Substitutions in a minibinder against homoserine O-acetyltransferase

The target was homoserine O-acetyltransferase from Liquorilactobacillus, an enzyme of methionine biosynthesis. The site on it consisted mostly of loops, with a small nonpolar patch flanked by lysines and arginines.

Target sequence: MKQKLLILNLMPNKLETEKQLNYVFKNNNENLEKTYIYLGTHHFKSIQPQSVKERYRSFKEIKFDYYDGLIVTGAPIEHIPFTEVDYWVEFKQLIEWTKKHCKKALLLCWAAQAGMYCIAKVPKRVCKEKLFGIYELTTYTTQHVLLQGMDDNICMPFSRYSTNEAKDLKPEKFNIIANSSIAGPTIIETKDRQFTFITGHPEYETQTLDQEYQRDLSKKRKIKQPVNYYTGCGNKVINTWSGYSQQLFQNWLGTL

Starting minibinder, 63 residues: MSEEEKEYLSYSVLYLRDLEEELEDYEEEDAENGIDSSEEIDEAKEMIDKVIDKIFEIIKSRQ

This is the structural model for those sequences.
């Protein structure tokens, strides 16, 4: 029986993000019926391929349907206050709608921060330096269903100038599943376990941070290399995180 | 300083960083038109960086 998965893709390059998600779904792709959506009030700056335009449905088209899971991607808009984002009202409506129409939701990066703000006004805190690289996570137990099959060396990519702080995540509303001393809380869920928030980019591919770094260098930006990412042998990269990412997504899909 | 004021200053920093990226785009547009604006744009970005640093000092001093 296929799981019905709704995916709100807020990223500008839709096909690249789809590729990233399919990579972390791995063999679970066979068991997923995926529906990609957009928010009608989202004003895209980039032109999308015709195949994307034909496949993506609006939130309003599907609002009477029920889904096993919702995934919301990140968005490249961290500098815009949440309430000033053009699709903010519709995003809030989606979060409320999700409570009654989806068994579970998984929110990534920007969407994690936005979702926690929607639910409990969790503030976003600016960082002096970019959180850029591969960060090891601290887990408080290996007994959590999302951590099944993982050792103590879980790591995840990050690329953002903002964070959330544990003190702003009230324990009566949230459980912190994983943390980083540098990046802050990294895997969080609501008390009822319906919403899971991942503040990093588990879906990033091996070369994604290198591409971001090289782009920033080509624009003469003052930027440090991504931490814990290059091996030091001619900028060679060994992917240390995707196995954990695939396991994390498999575990989450198993809860639907 | 209130939490609202701290949040406003935090978003101001994020916006200033985005403005540096916009200046980079203008530099590229100038170069396409045969205009070398790199010195002017680099100076503007350095000034923005100094403003960002000062904003962080303000936020830190009022925690």
């Amino acid at each position: 029986m296929k799981q019905k998965l709704l995916i709100l893709n807020l990223m500008p390059n839709k096909l690249e993000t789809e590729k990233q998600l399919n990579y972390v779904f791995k063999n679970n792709n066979e068991n997923l019926e995926k529906t990609y959506i957009y928010l009608g009030t989202h004003h895209f700056k980039s032109i999308q391929p015709q195949s994307v335009k034909e496949r993506y449905r609006s939130f309003k088209e599907i609002k009477f349907d029920y889904y096993d899971g919702l995934i919301v991607t990140g968005a490249p808009i961290e500098h815009i206050p949440f309430t000033e984002v053009d699709y903010w009202v519709e995003f809030k409506q989606l979060i409320e709608w999700t409570k009654k129409h989806c068994k579970k939701a998984l929110l990534l990066c920007w969407a994690a921060q936005a979702g926690m703000y929607c639910i409990a006004k969790v503030p976003k805190r600016v960082c002096k330096e970019k959180l850029f690289g591969i960060y090891e996570l601290t887990t408080y137990t290996t007994q959590h269903v999302l951590l099944q099959g993982m050792d103590d060396n879980i790591c995840m990519p990050f690329s953002r100038y903002s964070t959330n702080e544990a003190k702003d995540l009230k324990p009566e509303k949230f459980n912190i599943i994983a943390n980083s001393s540098i990046a802050g809380p990294t895997i969080i869920e609501t008390k009822d376990r319906q919403f899971t928030f991942i503040t990093g980019h588990p879906e990033y591919e091996t070369q994604t941070l290198d591409q971001e770094y090289q782009r920033d260098l080509s624009k003469k930006r003052k930027i440090k290399q991504p931490v814990n990412y290059y091996t030091g042998c001619g900028n060679k990269v060994i992917n240390t995180w995707s196995g954990y990412s695939q396991q994390l997504f498999q575990n989450w899909l198993g809860t639907l | 300083m209130s939490e609202e004021e701290k949040e406003y200053l935090s978003y101001s920093v994020l916006y200033l960083r985005d403005l540096e990226e916009e200046l980079e785009d203008y530099e590229e547009e100038d170069a396409e038109n045969g205009i070398d604006s790199s010195e002017e744009i680099d100076e503007a970005k350095e000034m923005i960086d100094k403003v960002i640093d000062k904003i962080f000092e303000i936020i830190k001093s009022r925690q």

Nothing was measured in a laboratory: every structure was a prediction, and every outcome was computed from the modelled interface.

The binder's first helix lay across the site. Its early turns faced target Arg125 and Val126, its middle met target His79, Pro81 and Tyr161, and its acidic far end reached target Lys219, Lys220 and Arg221. The binder's second helix contributed Asp42 and Phe56. Each trial was made from the best design so far and compared with it.

Trial 1 made Leu14Met in the first helix, where the leucine touched target Glu78, His79, Val126 and Tyr161. Recognition of the target was predicted to improve, and the substitution was kept. Methionine still met target His79 and Val126 but exchanged the other partners for Ile80, Pro81 and Lys124. Binder Tyr15 gained target Pro81 and Glu84, binder Glu3 paired with target Lys167, and binder Tyr11 lost much of its packing. The flexible, unbranched chain probably fitted better between these loops.

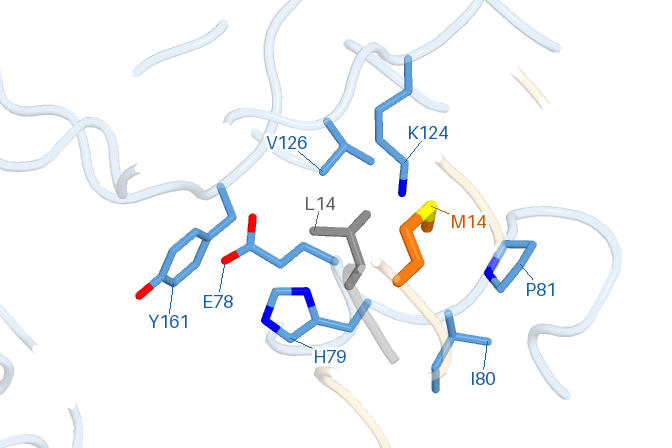
Leu14Met, with the old side chain gray, the new one orange, and target residues including His79, Pro81 and Val126 blue. Throughout, dashed lines are the polar contacts of just the one model drawn; only those that persist from model to model count as bonds in the text.

Trial 2 made Ser10Phe, replacing a small residue that rested against target Val126. In brief, the prediction was far worse. The binder could no longer be placed reliably on the target, so there were no new contacts to read. The ring may have been too bulky for this spot.

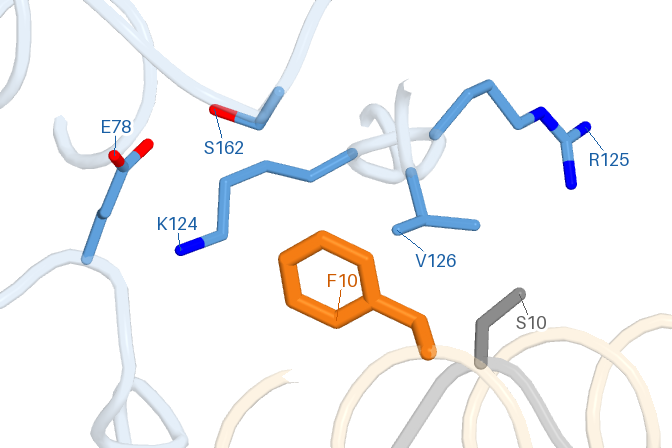
Ser10Phe beside target Lys124, Arg125 and Val126.

Trial 3 combined Arg17Met and Glu28Leu. The arginine lay against target His79 and Tyr161 and hydrogen-bonded to the backbone of target Cys127 and Lys128, while the glutamate formed a salt bridge with target Lys219. Once both were replaced, the binder was predicted to grip more loosely. Met17 retained only target Tyr161, and Leu28 touched target Lys219 and Lys220 without a charge to offer. Either loss of polar bonding could have been responsible.

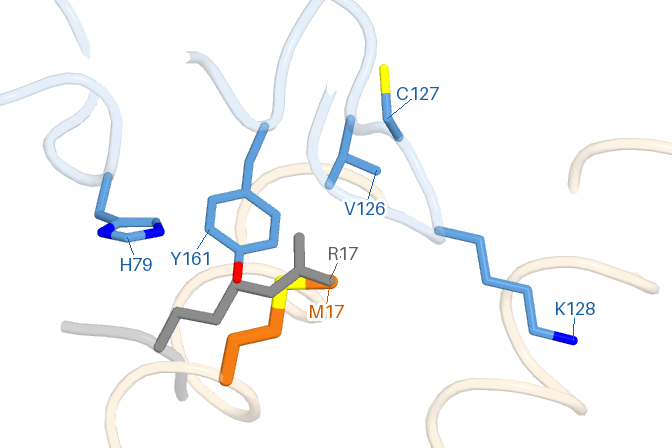
Arg17Met among target His79, Cys127, Lys128 and Tyr161.

Trial 4 made Ser10Asp, again changing the serine beside target Val126. This variant was the stronger predicted binder and became the best design so far. Aspartate touched target Arg125 and Val126, forming a salt bridge with the former and a hydrogen bond to the backbone of the latter. Binder Lys6 also settled against target Arg125. A short carboxylate apparently supplied both the charge and the acceptor this loop could use, without phenylalanine's bulk.

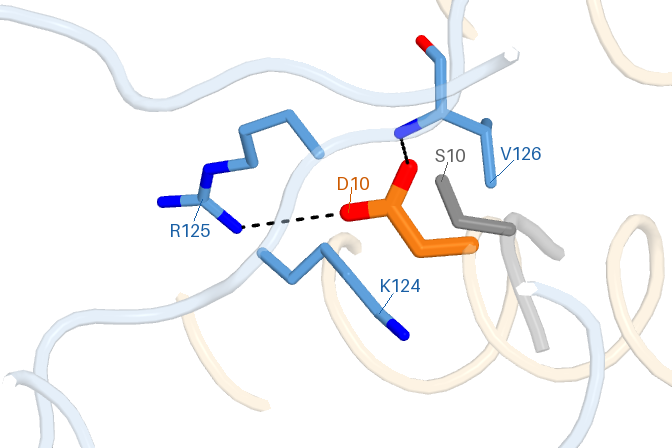
Ser10Asp beside target Lys124, Arg125 and Val126.

Trial 5 made Met14Ile, where the methionine touched target His79, Pro81, Lys124 and Val126. With this substitution, recognition was expected to deteriorate. Isoleucine gained target Ile80 but lost Lys124, and binder Glu24 came away from target Lys219. Since leucine had also fared worse than methionine, reach and flexibility seemed to matter beyond hydrophobicity alone.

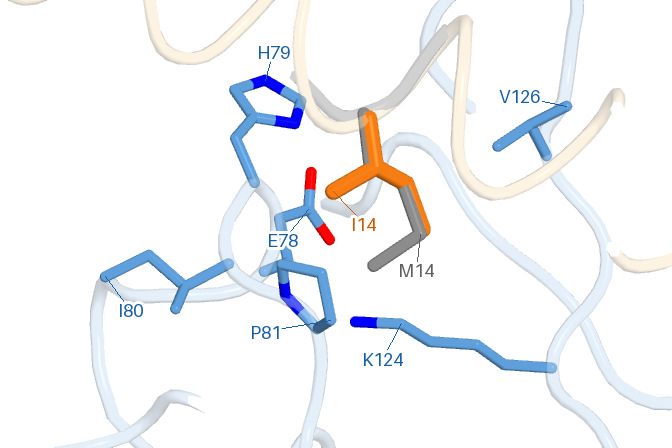
Met14Ile among target His79, Ile80, Pro81, Lys124 and Val126.

Trial 6 made Lys6Tyr. The lysine leaned on target Arg125, close to its positive charge and that of target Lys167. Summed up, the computed result was far worse. Tyrosine removed the like-charge pairing and still touched target Arg125, but binder Asp10 lost its packing on that arginine and its hydrogen bond to the target Val126 backbone. Disturbing this neighbour probably cost more than the relief of repulsion gained.

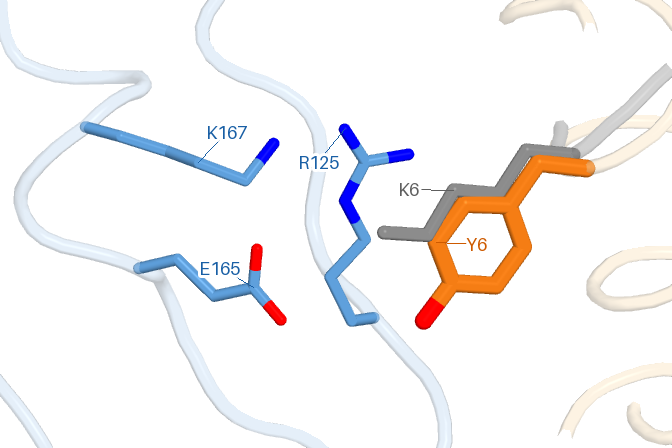
Lys6Tyr near target Arg125, Glu165 and Lys167.

Trial 7 combined Lys6Arg and Asp18Asn. The lysine sat against target Arg125, and the aspartate only grazed target His79 and Ile80. Once these were made, the binder was predicted to grip more tightly, and both were carried forward. Arg6 stayed against target Arg125 and added a salt bridge to target Glu165, while Asn18 remained at the margin. The new bridge was a plausible cause, but removing the charge at position 18 could also have helped.

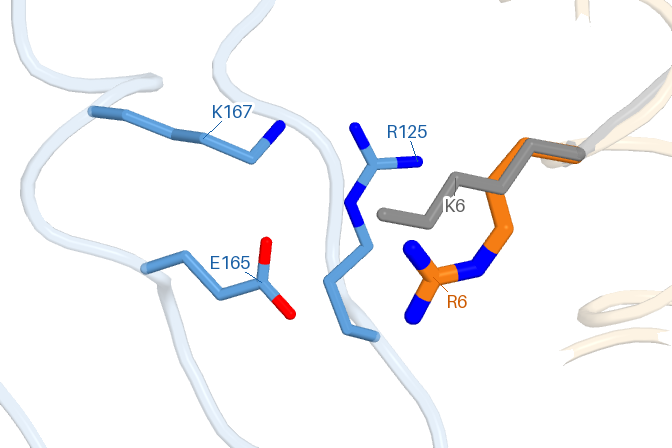
Lys6Arg near target Arg125, Glu165 and Lys167.

Trial 8 made Tyr15Arg, replacing a ring that rested on target Pro81 and Glu84 and hydrogen-bonded to the latter. The variant was modelled as neither stronger nor weaker and was not kept. Arginine still met target Pro81 and formed a salt bridge with Glu84, so one polar link seemingly stood in for another.

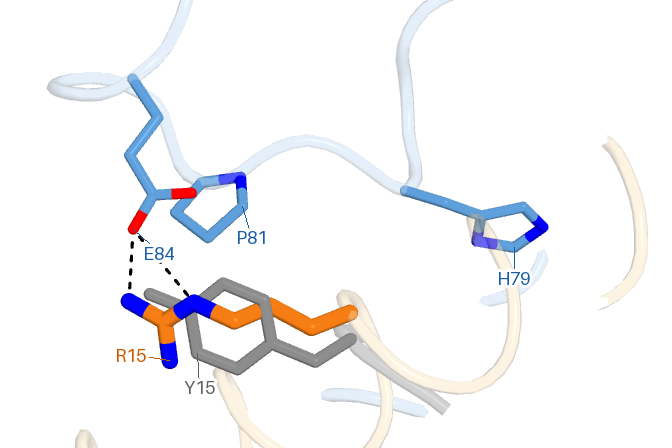
Tyr15Arg beside target His79, Pro81 and Glu84.

Trial 9 made Asn18Glu, where the asparagine just brushed target His79 and Ile80. Predicted recognition deteriorated. Glutamate touched the same residues just as lightly, so the contacts did not explain the result. A penalty for negative charge here, perhaps from target Glu78 in the same loop, would fit both this trial and trial 7.

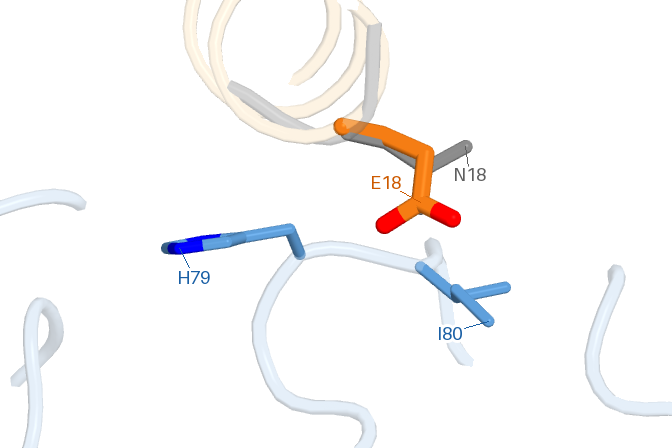
Asn18Glu near target His79 and Ile80.

Trial 10 combined Tyr11Glu and Glu28Asp. The tyrosine touched target Pro81, and the glutamate paired with target Lys219. In a word, the prediction was neutral, and neither substitution was kept. Glu11 still reached target Pro81, while the shorter Asp28 lost the salt bridge, suggesting that this bridge was dispensable.

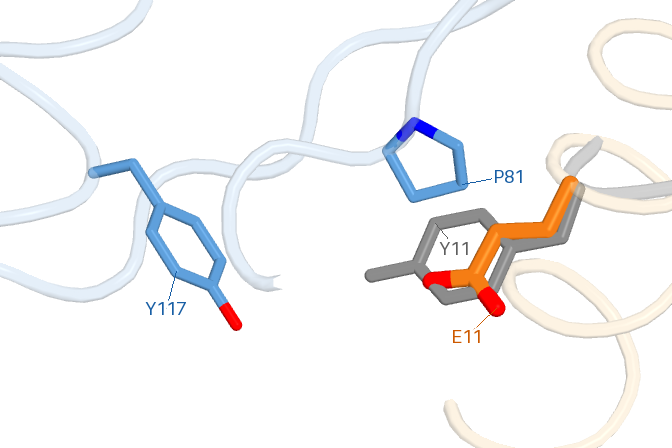
Tyr11Glu near target Pro81 and Tyr117.

Trial 11 made Arg17Ile, at the arginine that touched target His79 and Tyr161 and bonded to the backbone of target Cys127 and Lys128. Once it was made, the modelled grip was looser than that of the best design so far. Like methionine earlier, isoleucine kept only target Tyr161. This time position 17 changed alone, which pointed to the value of the arginine's reach and hydrogen-bond donors.

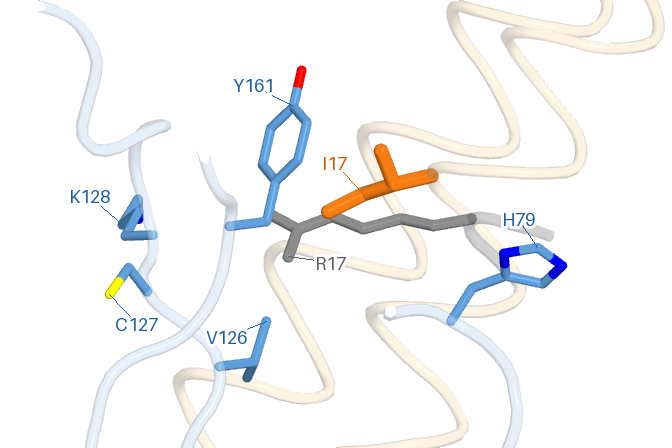
Arg17Ile among target His79, Cys127, Lys128 and Tyr161.

Trial 12 made Glu21Leu, where the glutamate hydrogen-bonded to target His79. The resulting binder was predicted to be neither stronger nor weaker and was set aside. Leucine only skimmed target His79 and Arg221. The lost hydrogen bond was probably worth little, as often happens where water can replace a partner.

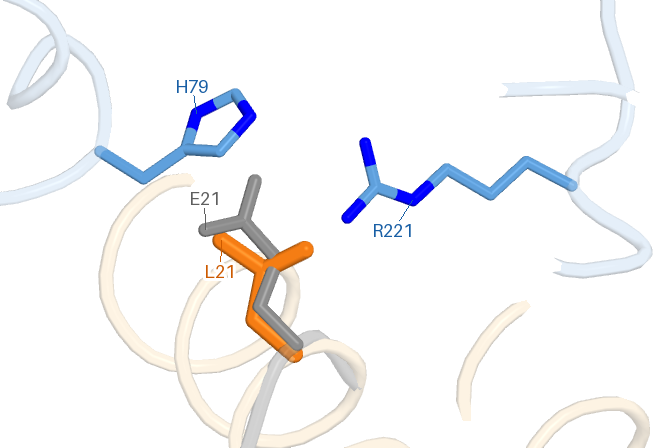
Glu21Leu near target His79 and Arg221.

Trial 13 made Ile35Val in a binder loop, at a residue with no lasting contact with the target. Recognition was expected to continue essentially unaltered, and isoleucine stayed. Valine did not engage the target either, which likely explained the indifference.

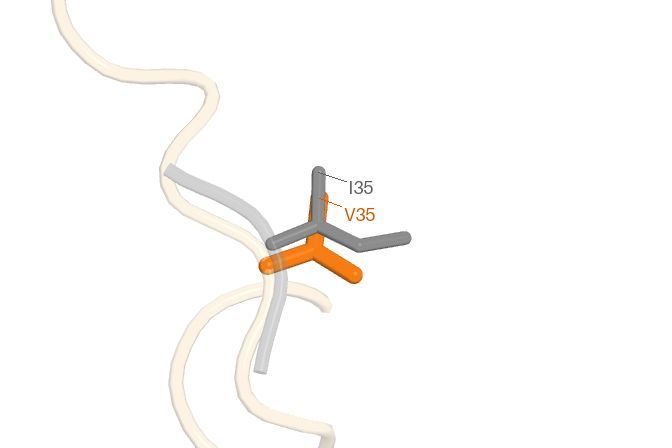
Ile35Val, with no target residue close enough to be drawn.

Trial 14 made Tyr11Glu alone, at the tyrosine resting on target Pro81. The one-word summary of the prediction was neutral, so tyrosine remained. Glutamate preserved that contact, suggesting that the ring was unnecessary. Binder Glu21 lost its hydrogen bond to target His79 at no evident cost, in agreement with trial 12.

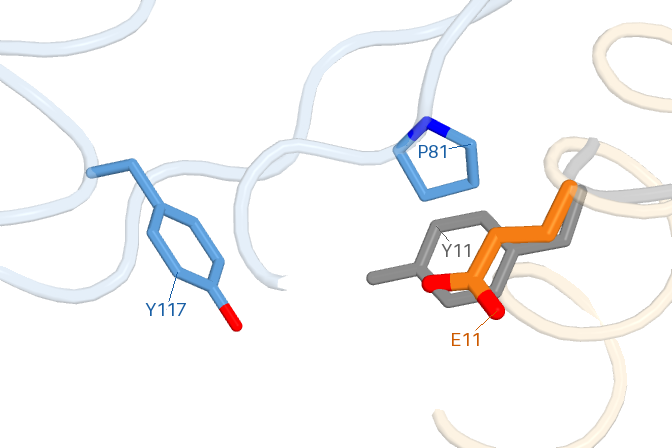
Tyr11Glu beside target Pro81 and Tyr117.

Trial 15 combined Glu21Ser and Glu24Trp. Binder Glu21 bonded to target His79, while binder Glu24 lay against target Lys219 and formed a salt bridge with target Arg221. With both made, the binder was predicted to hold the target more loosely. Ser21 hardly reached the target, and Trp24 kept the packing without the bridge. Binder Glu27 and Asp42 also lost their bridges to target Lys220. Because position 21 had tolerated leucine, tryptophan was the likelier cause, although it was not tested alone.

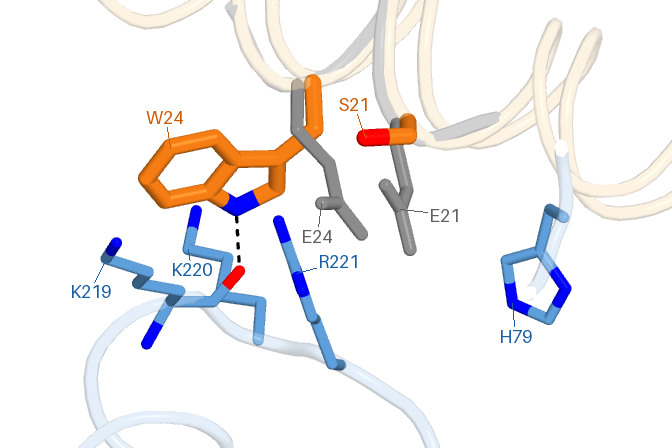
Glu24Trp and Glu21Ser near target His79, Lys219, Lys220 and Arg221.

Trial 16 made Tyr15Val, at the tyrosine contacting target Pro81 and Glu84. This variant was computed to bind about as strongly as the best design so far and was not adopted. Valine made only glancing contact, but binder Tyr11 took over the packing and hydrogen bond with target Glu84, which may have compensated.

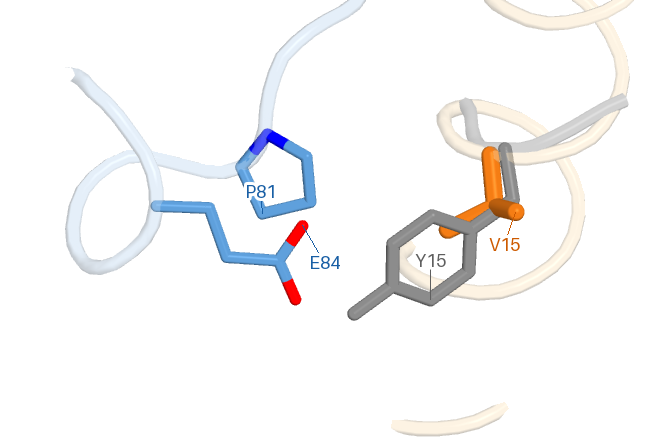
Tyr15Val near target Pro81 and Glu84.

Trial 17 made Val13Phe, where the valine sat against target Val126. Recognition was predicted to deteriorate. Phenylalanine kept that contact, but binder Phe56 on the second helix lost target Val126 and Cys127. The larger side chain seemingly crowded out a neighbour without finding new partners itself.

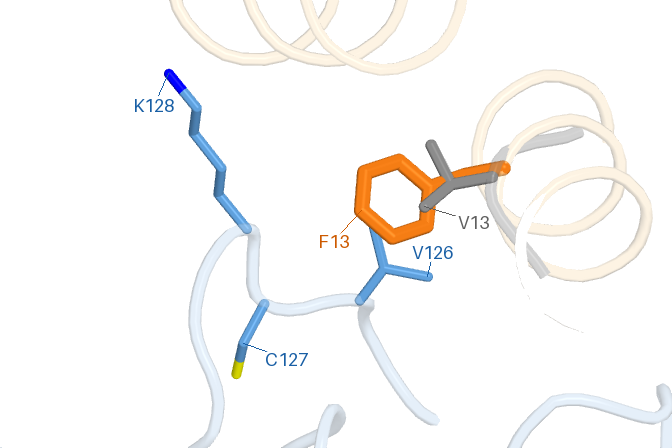
Val13Phe beside target Val126, Cys127 and Lys128.

Trial 18 combined Arg17Phe and Glu24Gln. The arginine held the backbone of target Cys127 and Lys128, and the glutamate paired with target Arg221. Put briefly, the predicted outcome was far worse. Phe17 touched target His79 and Val126 without the backbone bonds, and Gln24 touched target Lys219 and Lys220 without a salt bridge. Binder Glu28 and Asp42 lost their bridges too, although binder Asp53 gained one with target Lys128. Weakening two polar regions together probably explained the large drop, but their shares could not be separated.

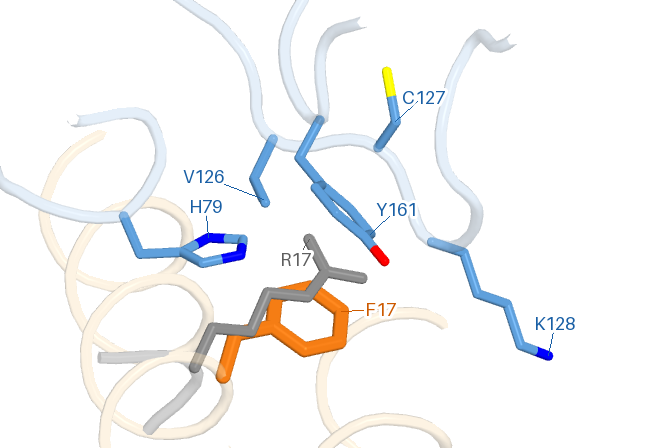
Arg17Phe among target His79, Val126, Cys127, Lys128 and Tyr161.

The best design overall came from trial 7 and carried Lys6Arg, Ser10Asp, Leu14Met and Asp18Asn. It was predicted to be far better than the start, and its interface was modelled with confidence.

Final sequence: MSEEEREYLDYSVMYLRNLEEELEDYEEEDAENGIDSSEEIDEAKEMIDKVIDKIFEIIKSRQ

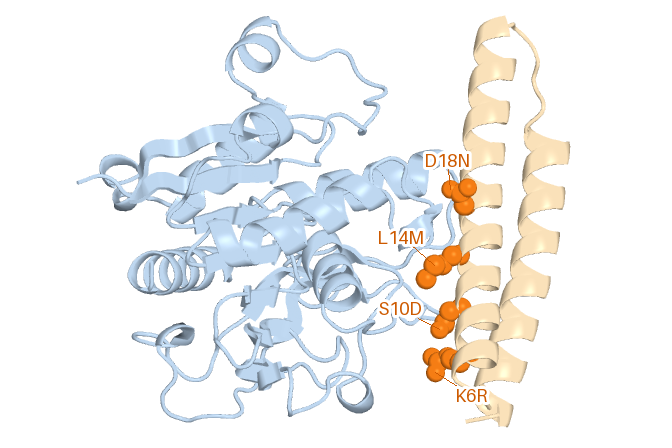
The whole final complex, with the target pale blue, the binder pale orange, and side chains that differ from the start as orange spheres.

The predictions favored a first helix that bonded to the target's loop backbone while covering the nonpolar patch beside it. On the binder, that meant aspartate at 10 for target Arg125 and the Val126 backbone, arginine at 17 for the backbone of target Cys127 and Lys128, and flexible methionine at 14 between the loops. A compact valine at 13 appeared to leave room for binder Phe56. Arginine at 6, reaching target Glu165, and neutral asparagine at 18 were favored as a pair. Acidic residues facing target Lys219 through Lys222 also seemed useful, especially binder Glu24, although that evidence came only from combined substitutions.

Binder positions 11, 15, 21 and 35 tolerated the single substitutions tried. The predictions disfavored aromatic rings at 6, 10 and 13, branched side chains at 14, nonpolar replacements at 17, and glutamate at 18.